Fitting a minibinder to the surface of RidA

A protein surface that mixes greasy side chains, exposed backbone and charges poses an awkward problem: a binder has to cover the nonpolar parts while compensating any polar group it takes away from water. This site on the enamine deaminase RidA from Microvirga has all three, spread over loops and helices. The structures and binding effects below are model predictions, and experiments might show something different.

Target sequence: MTIVPPPLAPPLREINPPQWPSPRGYSHAMAGTGTFVFVGGQIATDDAGRVTSVGLVPQARQALRNVRTVLAEAGGTPEHIAQMTWYVLDIDHYRMLLPELGVVYREVMGSHYPAMVLVEVTGLVEPTAIVEIAATAILPAGHRYHSVPKA

Starting binder, 91 residues: NNYLERAFNRFYRTVRGFQRLFEGGTDHDSERFLREAALSLRYFLMKLRQYLRQARREGYSRRLQRRIEKLIRFVFRFLQYVRREIRRVQQ

Here is the predicted structure of the unmutated complex.
């Protein structure tokens, strides 16, 4: 059984130039100190390691869930994510489905909007994947990892 | 050699990948699954029509145009099937 530690005081400081328009759905930067967790690129694999979700919205949902699952193994929650990068095969598809993708994002990540990069790529390693999401999180000092040595 | 043809070939693989995932899926009675599939199919149709217009305007081969037309017909029939399934599950 994996235990997620209680939420810590907000570990990250959102940084936006005050003269710029307020960003919606992201931050320009996040700053913090602590243990860095580099979540490798996640695609919409299920528990068996297969990409079975059909279409951009369900693949994004599953990829985000996979980011959250990996982060939870390190004792983190979405609020610990400092930066997130989306790689999509089709930026026009993404633009068309922004409302649906916004709902999915809030469903999985809540109201935490890290520094964001979203770009189109010409291919992903898994042939059926159409989105891949990577993240970097910062866990504050004193944060407990899931695994406590037993012996 | 042809930018549009290379773009279409990549898109063709995306549409075929989508088809294979849909046919292998177990959630065909889920309204959410069907509605999300319909969203992708509507986008595919729009994009393929854009490819066909460009291919005609820029004088690409009739072979390429026929390939695009064939995929449009397939995606259209697929979308009509999914729409019928949505109505079925809503009842």
């Amino acid at each position: 059984m994996t235990i997620v530690p209680p939420p810590l005081a907000p570990p990250l400081r959102e940084i936006n130039p005050p003269q710029w328009p307020s960003p919606r759905g992201y931050s320009h930067a996040m700053a913090g100190t602590g243990t860095f967790v580099f979540v490798g690129g996640q695609i919409a694999t299920d528990d068996a390691g297969r990409v079975t979700s059909v279409g951009l919205v369900p693949q994004a949902r599953q990829a985000l869930r996979n980011v959250r699952t990996v982060l939870a193994e390190a004792g983190g929650t979405p609020e610990h994510i400092a930066q997130m990068t989306w790689y999509v095969l089709d930026i026009d598809h993404y633009r068309m489905l922004l409302p649906e993708l916004g709902v999915v994002y809030r469903e999985v990540m809540g109201s935490h909007y890290p520094a964001m990069v979203l770009v189109e790529v010409t291919g992903l390693v898994e042939p059926t994947a159409i989105v891949e999401i990577a993240a970097t999180a910062i866990l504050p000092a004193g944060h407990r990892y899931h695994s406590v040595p037993k012996a | 050699n042809n930018y549009l043809e290379r773009a279409f070939n990549r898109f063709y693989r995306t549409v075929r990948g989508f088809q294979r995932l849909f046919e292998g899926g177990t959630d065909h009675d889920s309204e959410r699954f069907l509605r999300e599939a319909a969203l992708s199919l509507r986008y595919f149709l729009m994009k393929l029509r854009q490819y066909l217009r460009q291919a005609r305007r820029e004088g690409y081969s009739r072979r390429l145009q026929r390939r695009i037309e064939k995929l449009i017909r397939f995606v259209f029939r697929f979308l009509q099937y999914v729409r019928r399934e949505i109505r079925r599950v809503q009842q």

At the start, binder F18 and L21 on helix 1 and F33 on helix 2 gathered around the target's loop residue V54. Helix 2 also ran past target R61, H93, M96 and L97 to the acidic pair D90 and D92. Each step mutated the best design so far, called the baseline, and was compared with it.

Step 1 combined R32W and S40V on helix 2. Binder R32 had paired with target E107 while lying near the like charges of R61 and R65, and binder S40 had grazed target G55, L56 and H93. In the model, the pair rendered the binder less sticky toward the target, and it was dropped. No reliable pose emerged, and neither mutation could be blamed alone.

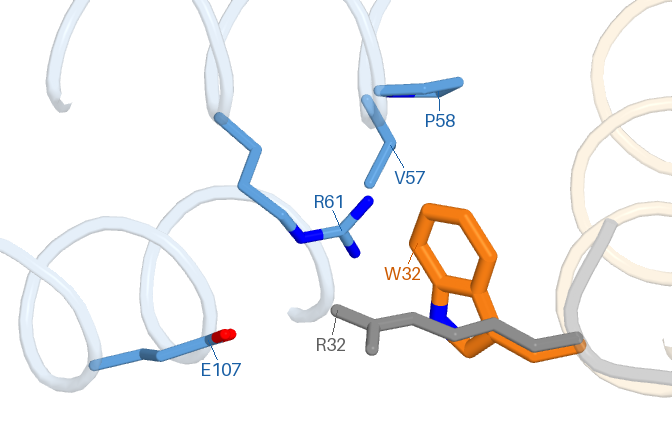
R32W, laid onto the earlier pose near target V57, P58, R61 and E107, with the old side chain gray, the new one orange and target residues blue. These views use one predicted model apiece and draw its polar contacts as dashes; the text goes by what most predictions agree on, which may be fewer bonds.

Step 2 was L21R, at a helix 1 leucine that had rested on target T52, V54 and T128. It made predicted binding weaker, so leucine stayed. The variant could not be placed with confidence, but a long, charged side chain plausibly suited this partly nonpolar patch poorly.

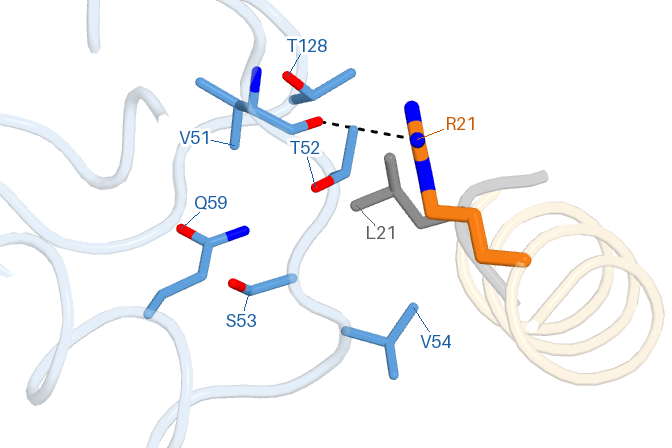
L21R beside target T52, V54 and T128.

Step 3, Y43F, removed a hydroxyl on helix 2. The tyrosine had lain against target D90, D92, H93 and M96, hydrogen bonding to D90. Predicted affinity improved over the baseline, and Y43F was kept. Phenylalanine held the same neighbors without the hydrogen bond. Elsewhere, binder F22 reached target V54, binder K47 gained a salt bridge to target D90, and binder R32 no longer sat near target R65. Removing the hydroxyl may have freed D90 for the lysine.

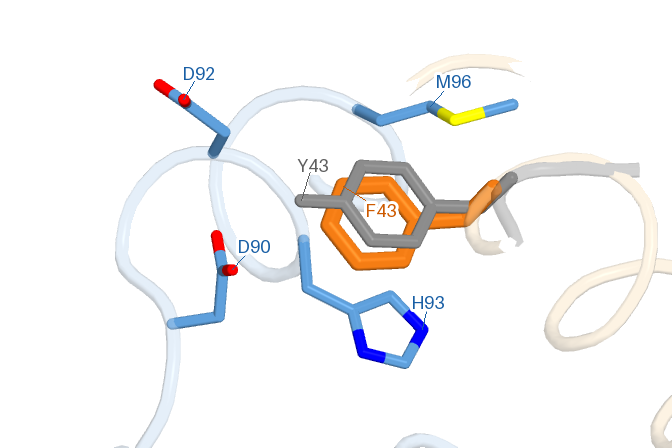
Y43F among target D90, D92, H93 and M96.

Step 4 paired F22Y on helix 1 with E36D on helix 2. F22 had touched target V54, while E36 had contacted target V57 and P58 and formed a salt bridge with R61. The modelled binder came out about as sticky as before, and the baseline stood. Y22 only brushed V54, and the shorter D36 kept just P58. Binder F18 also lost target G55, and binder L39 lost target E100. The contacts did not explain why these losses cost so little.

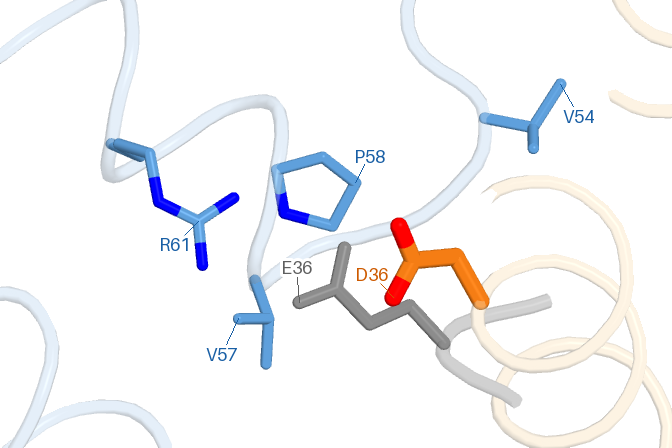
E36D near target V54, V57, P58 and R61.

Step 5 brought E36K and F43L, changing the glutamate paired with target R61 and the ring beside target H93 and M96. Together they made predicted binding far weaker and were discarded. There was no trustworthy pose. Repulsion between lysine and R61, loss of the ring's broad face, or both could have been responsible.

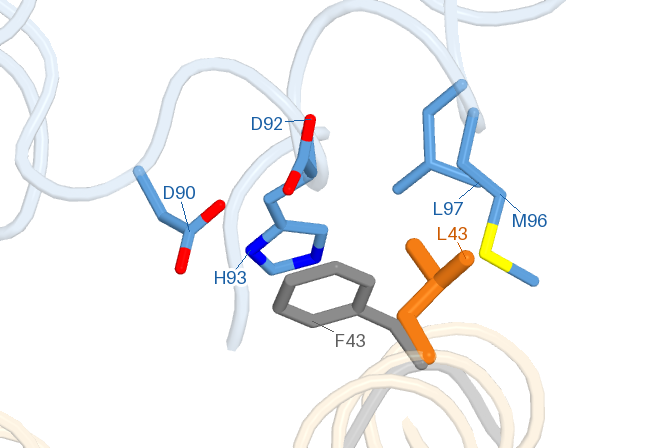
F43L, laid onto the earlier pose near target D90, D92, H93, M96 and L97.

Step 6, S40D, replaced the helix 2 serine that had lightly touched target G55, L56 and H93. Predicted affinity rose far above the baseline, and the mutation was carried forward. Aspartate settled against G55 and hydrogen bonded to both H93 and the backbone of L56. Its carboxylate probably tied together two donors that serine had engaged poorly.

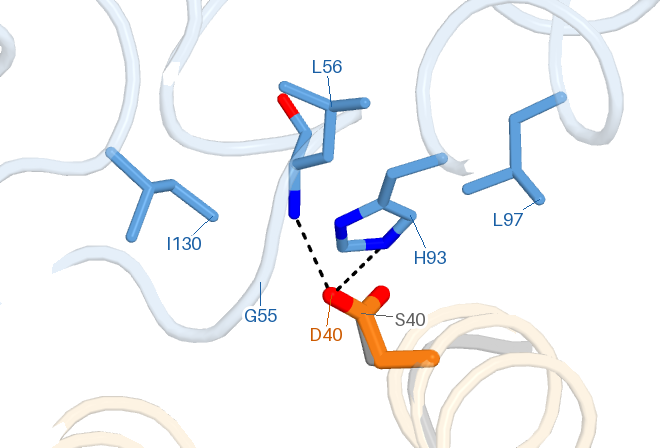
S40D with target G55, L56, H93, L97 and I130.

Step 7, R32D, reversed a binder charge that had sat near the positive target R61. In the model, this left the binder about equally sticky, and arginine remained. D32 made no lasting target contact, suggesting that this position contributed little overall.

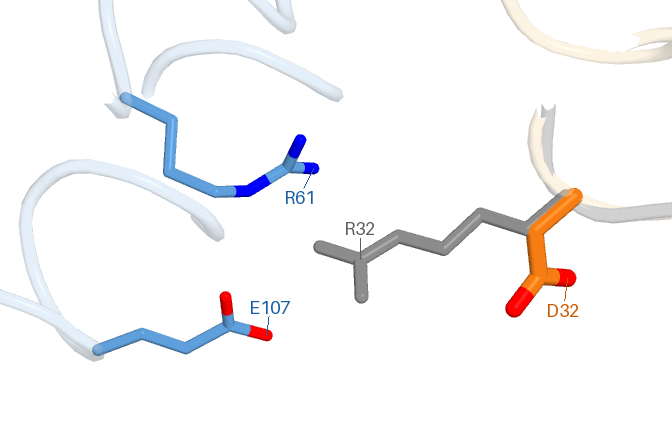
R32D near target R61 and E107.

Step 8, D40N, put an amide in place of the carboxylate bonded to target L56 and H93. It made computed binding far weaker, so aspartate stayed. No dependable pose was found. Asparagine is nearly the same size but is neutral and trades an acceptor oxygen for a donor group, so the site likely depended on aspartate's charge or its two acceptors.

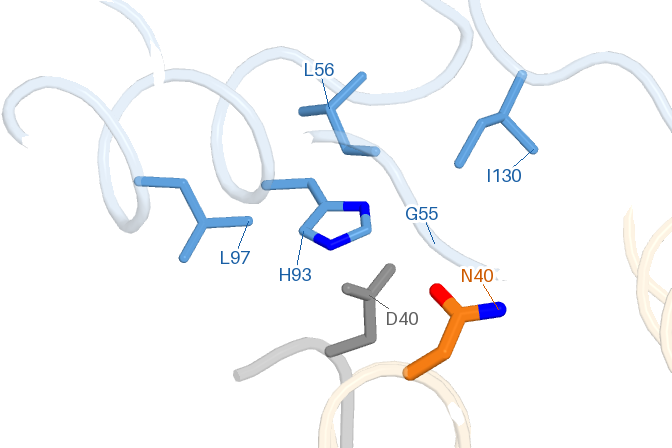
D40N with target G55, L56 and H93.

Step 9 was F22M, at the helix 1 ring leaning on target V54. Predicted affinity fell far below the baseline, which was retained. Methionine found no stable contact. Since tyrosine had been tolerated alongside E36D, a rigid aromatic ring may have mattered more than greasiness alone.

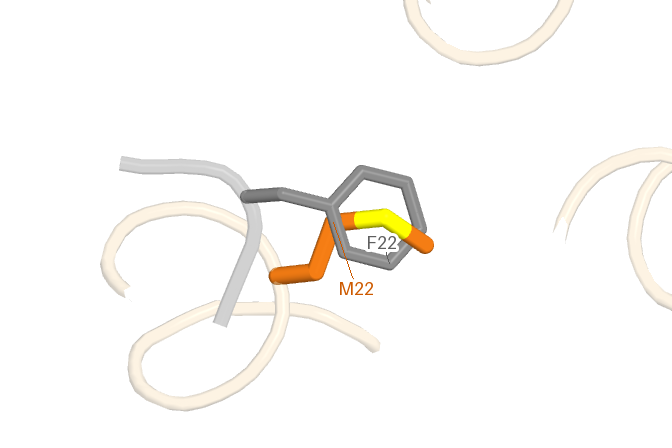
F22M, with the old binder laid onto the new pose and no target residue close enough to draw.

Step 10 joined F22E to K47Y. F22 had met target V54, and K47 on helix 2 had formed salt bridges with target D90 and D92. The pair rendered the modelled binder far less sticky and was set aside. The pose was uncertain. Placing a charge beside valine and removing the acids' partner were both plausible costs, but could not be separated.

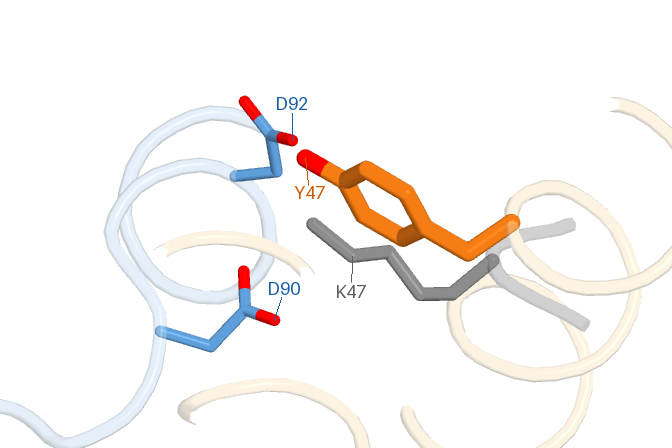
K47Y, laid onto the earlier pose beside target D90 and D92.

Step 11, F11L, trimmed a helix 1 residue that had only skimmed target D90. It made little difference to predicted binding and was not adopted. Leucine had no persistent target contact, consistent with a position at the fringe of the interface.

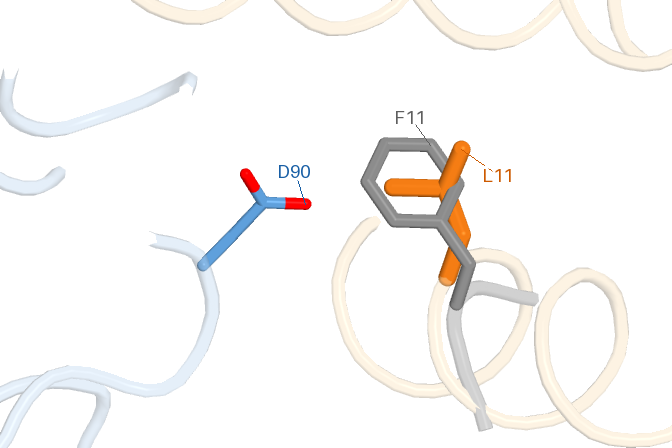
F11L near target D90.

Step 12, F18D, replaced the helix 1 ring covering target V54 and G55. Expected affinity dropped sharply against the baseline, and phenylalanine stayed. Aspartate scarcely reached either residue, probably leaving the loop poorly covered while bringing a charge near nonpolar surface.

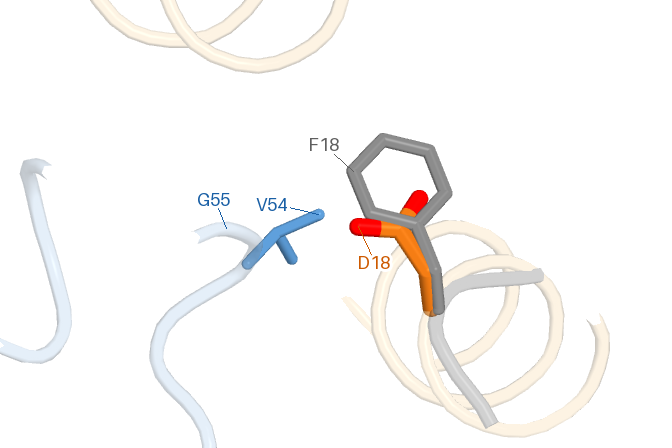
F18D beside target V54 and G55.

Step 13, L39F, enlarged a helix 2 leucine lying against target L97 and E100. The binder became less sticky in the model, so leucine was retained. Phenylalanine touched the same two residues, leaving the decline unexplained by contacts, though the ring may have fitted less comfortably.

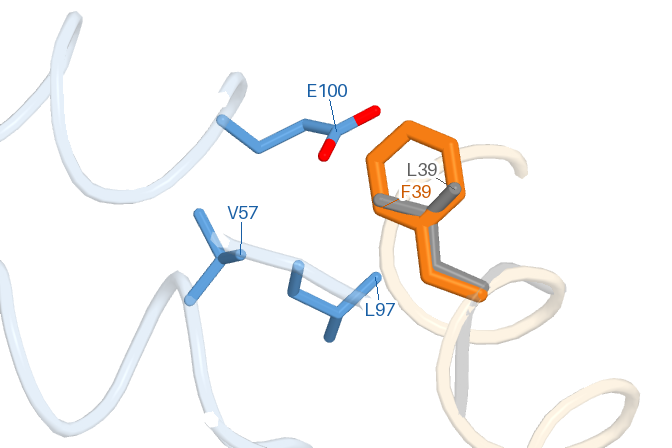
L39F with target V57, L97 and E100.

Step 14 combined L21F and F33N. In this baseline, L21 had contacted target V51, V54 and T128, and F33 had also pressed on V54. The mutations made predicted binding far weaker and were dropped. F21 lay against target T52, S53 and V54, while N33 made no steady contact. Binder F18 lost target G55, and binder F22 lost V54. The nonpolar cluster seemed to have loosened, through either mutation or both.

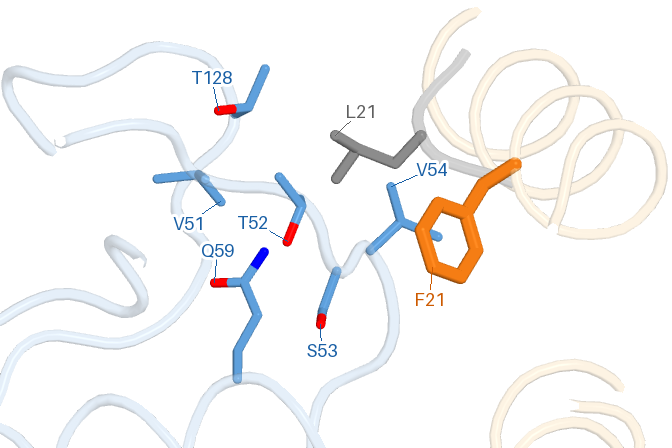
L21F beside target V51, T52, S53, V54 and T128.

Step 15, R10A, shortened a helix 1 arginine that had rested on target T122. Computed affinity was greatly diminished versus the baseline, so arginine stayed. Alanine lost the contact, the binder shifted, and its L21 left target T128. The long side chain may have helped set the position of helix 1.

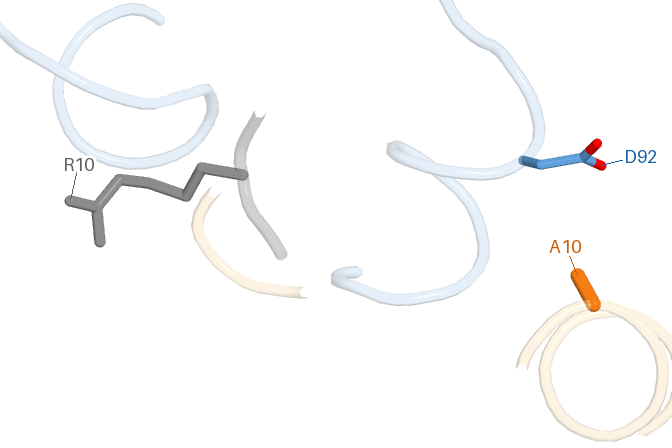
R10A near target D92, with the old binder laid onto the new pose.

Step 16 paired R20Y on helix 1 with G25S in the following loop, where neither original residue had made steady target contact. In the model, they rendered the binder stickier, and both were kept. Y20 just grazed target T128, and S25 brushed target V54. Such light contacts did not clearly explain the gain, and neither mutation could be credited alone.

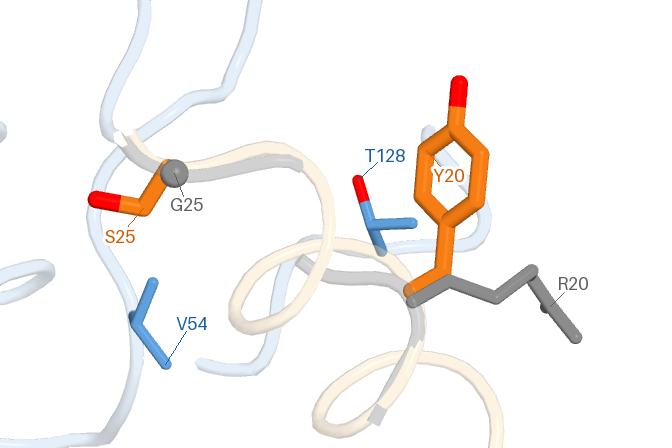
R20Y and G25S near target V54 and T128.

The best design overall carried R20Y, G25S, S40D and Y43F. Its predicted binding was far better than the starting design's, and its interface was modelled with confidence.

Final sequence: NNYLERAFNRFYRTVRGFQYLFEGSTDHDSERFLREAALDLRFFLMKLRQYLRQARREGYSRRLQRRIEKLIRFVFRFLQYVRREIRRVQQ

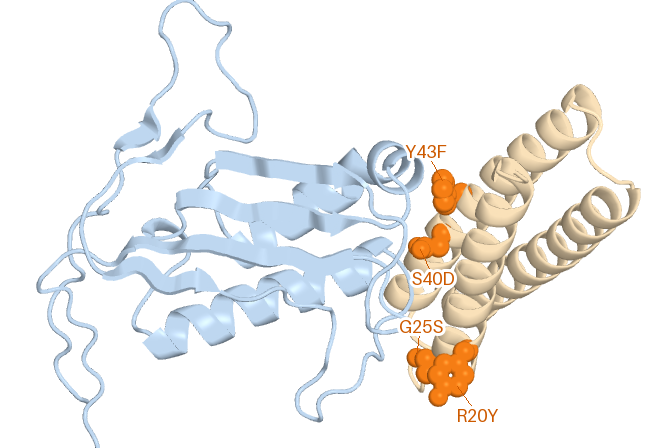
The whole final complex, with the target pale blue, the binder pale orange and side chains that differ from the start as orange spheres.

For this target, the predictions favor a nonpolar cluster around target V54, built from binder F18, L21, F22 and F33, with an aromatic ring at 22 and with binder R10 reaching target T122. On helix 2, they favor aspartate at 40 to bond with target H93 and the L56 backbone, phenylalanine over tyrosine at 43, and leucine over phenylalanine at 39. Binder K47 suits target D90 and D92, and binder E36 suits target R61, although neither was changed alone and the latter salt bridge appeared dispensable. Binder Y20 and S25 are favored as a pair, while positions 11 and 32 allow some latitude. The predictions argue against putting charges into the nonpolar cluster, cutting back binder R10, or exchanging the carboxylate at 40 for even its closest neutral relative.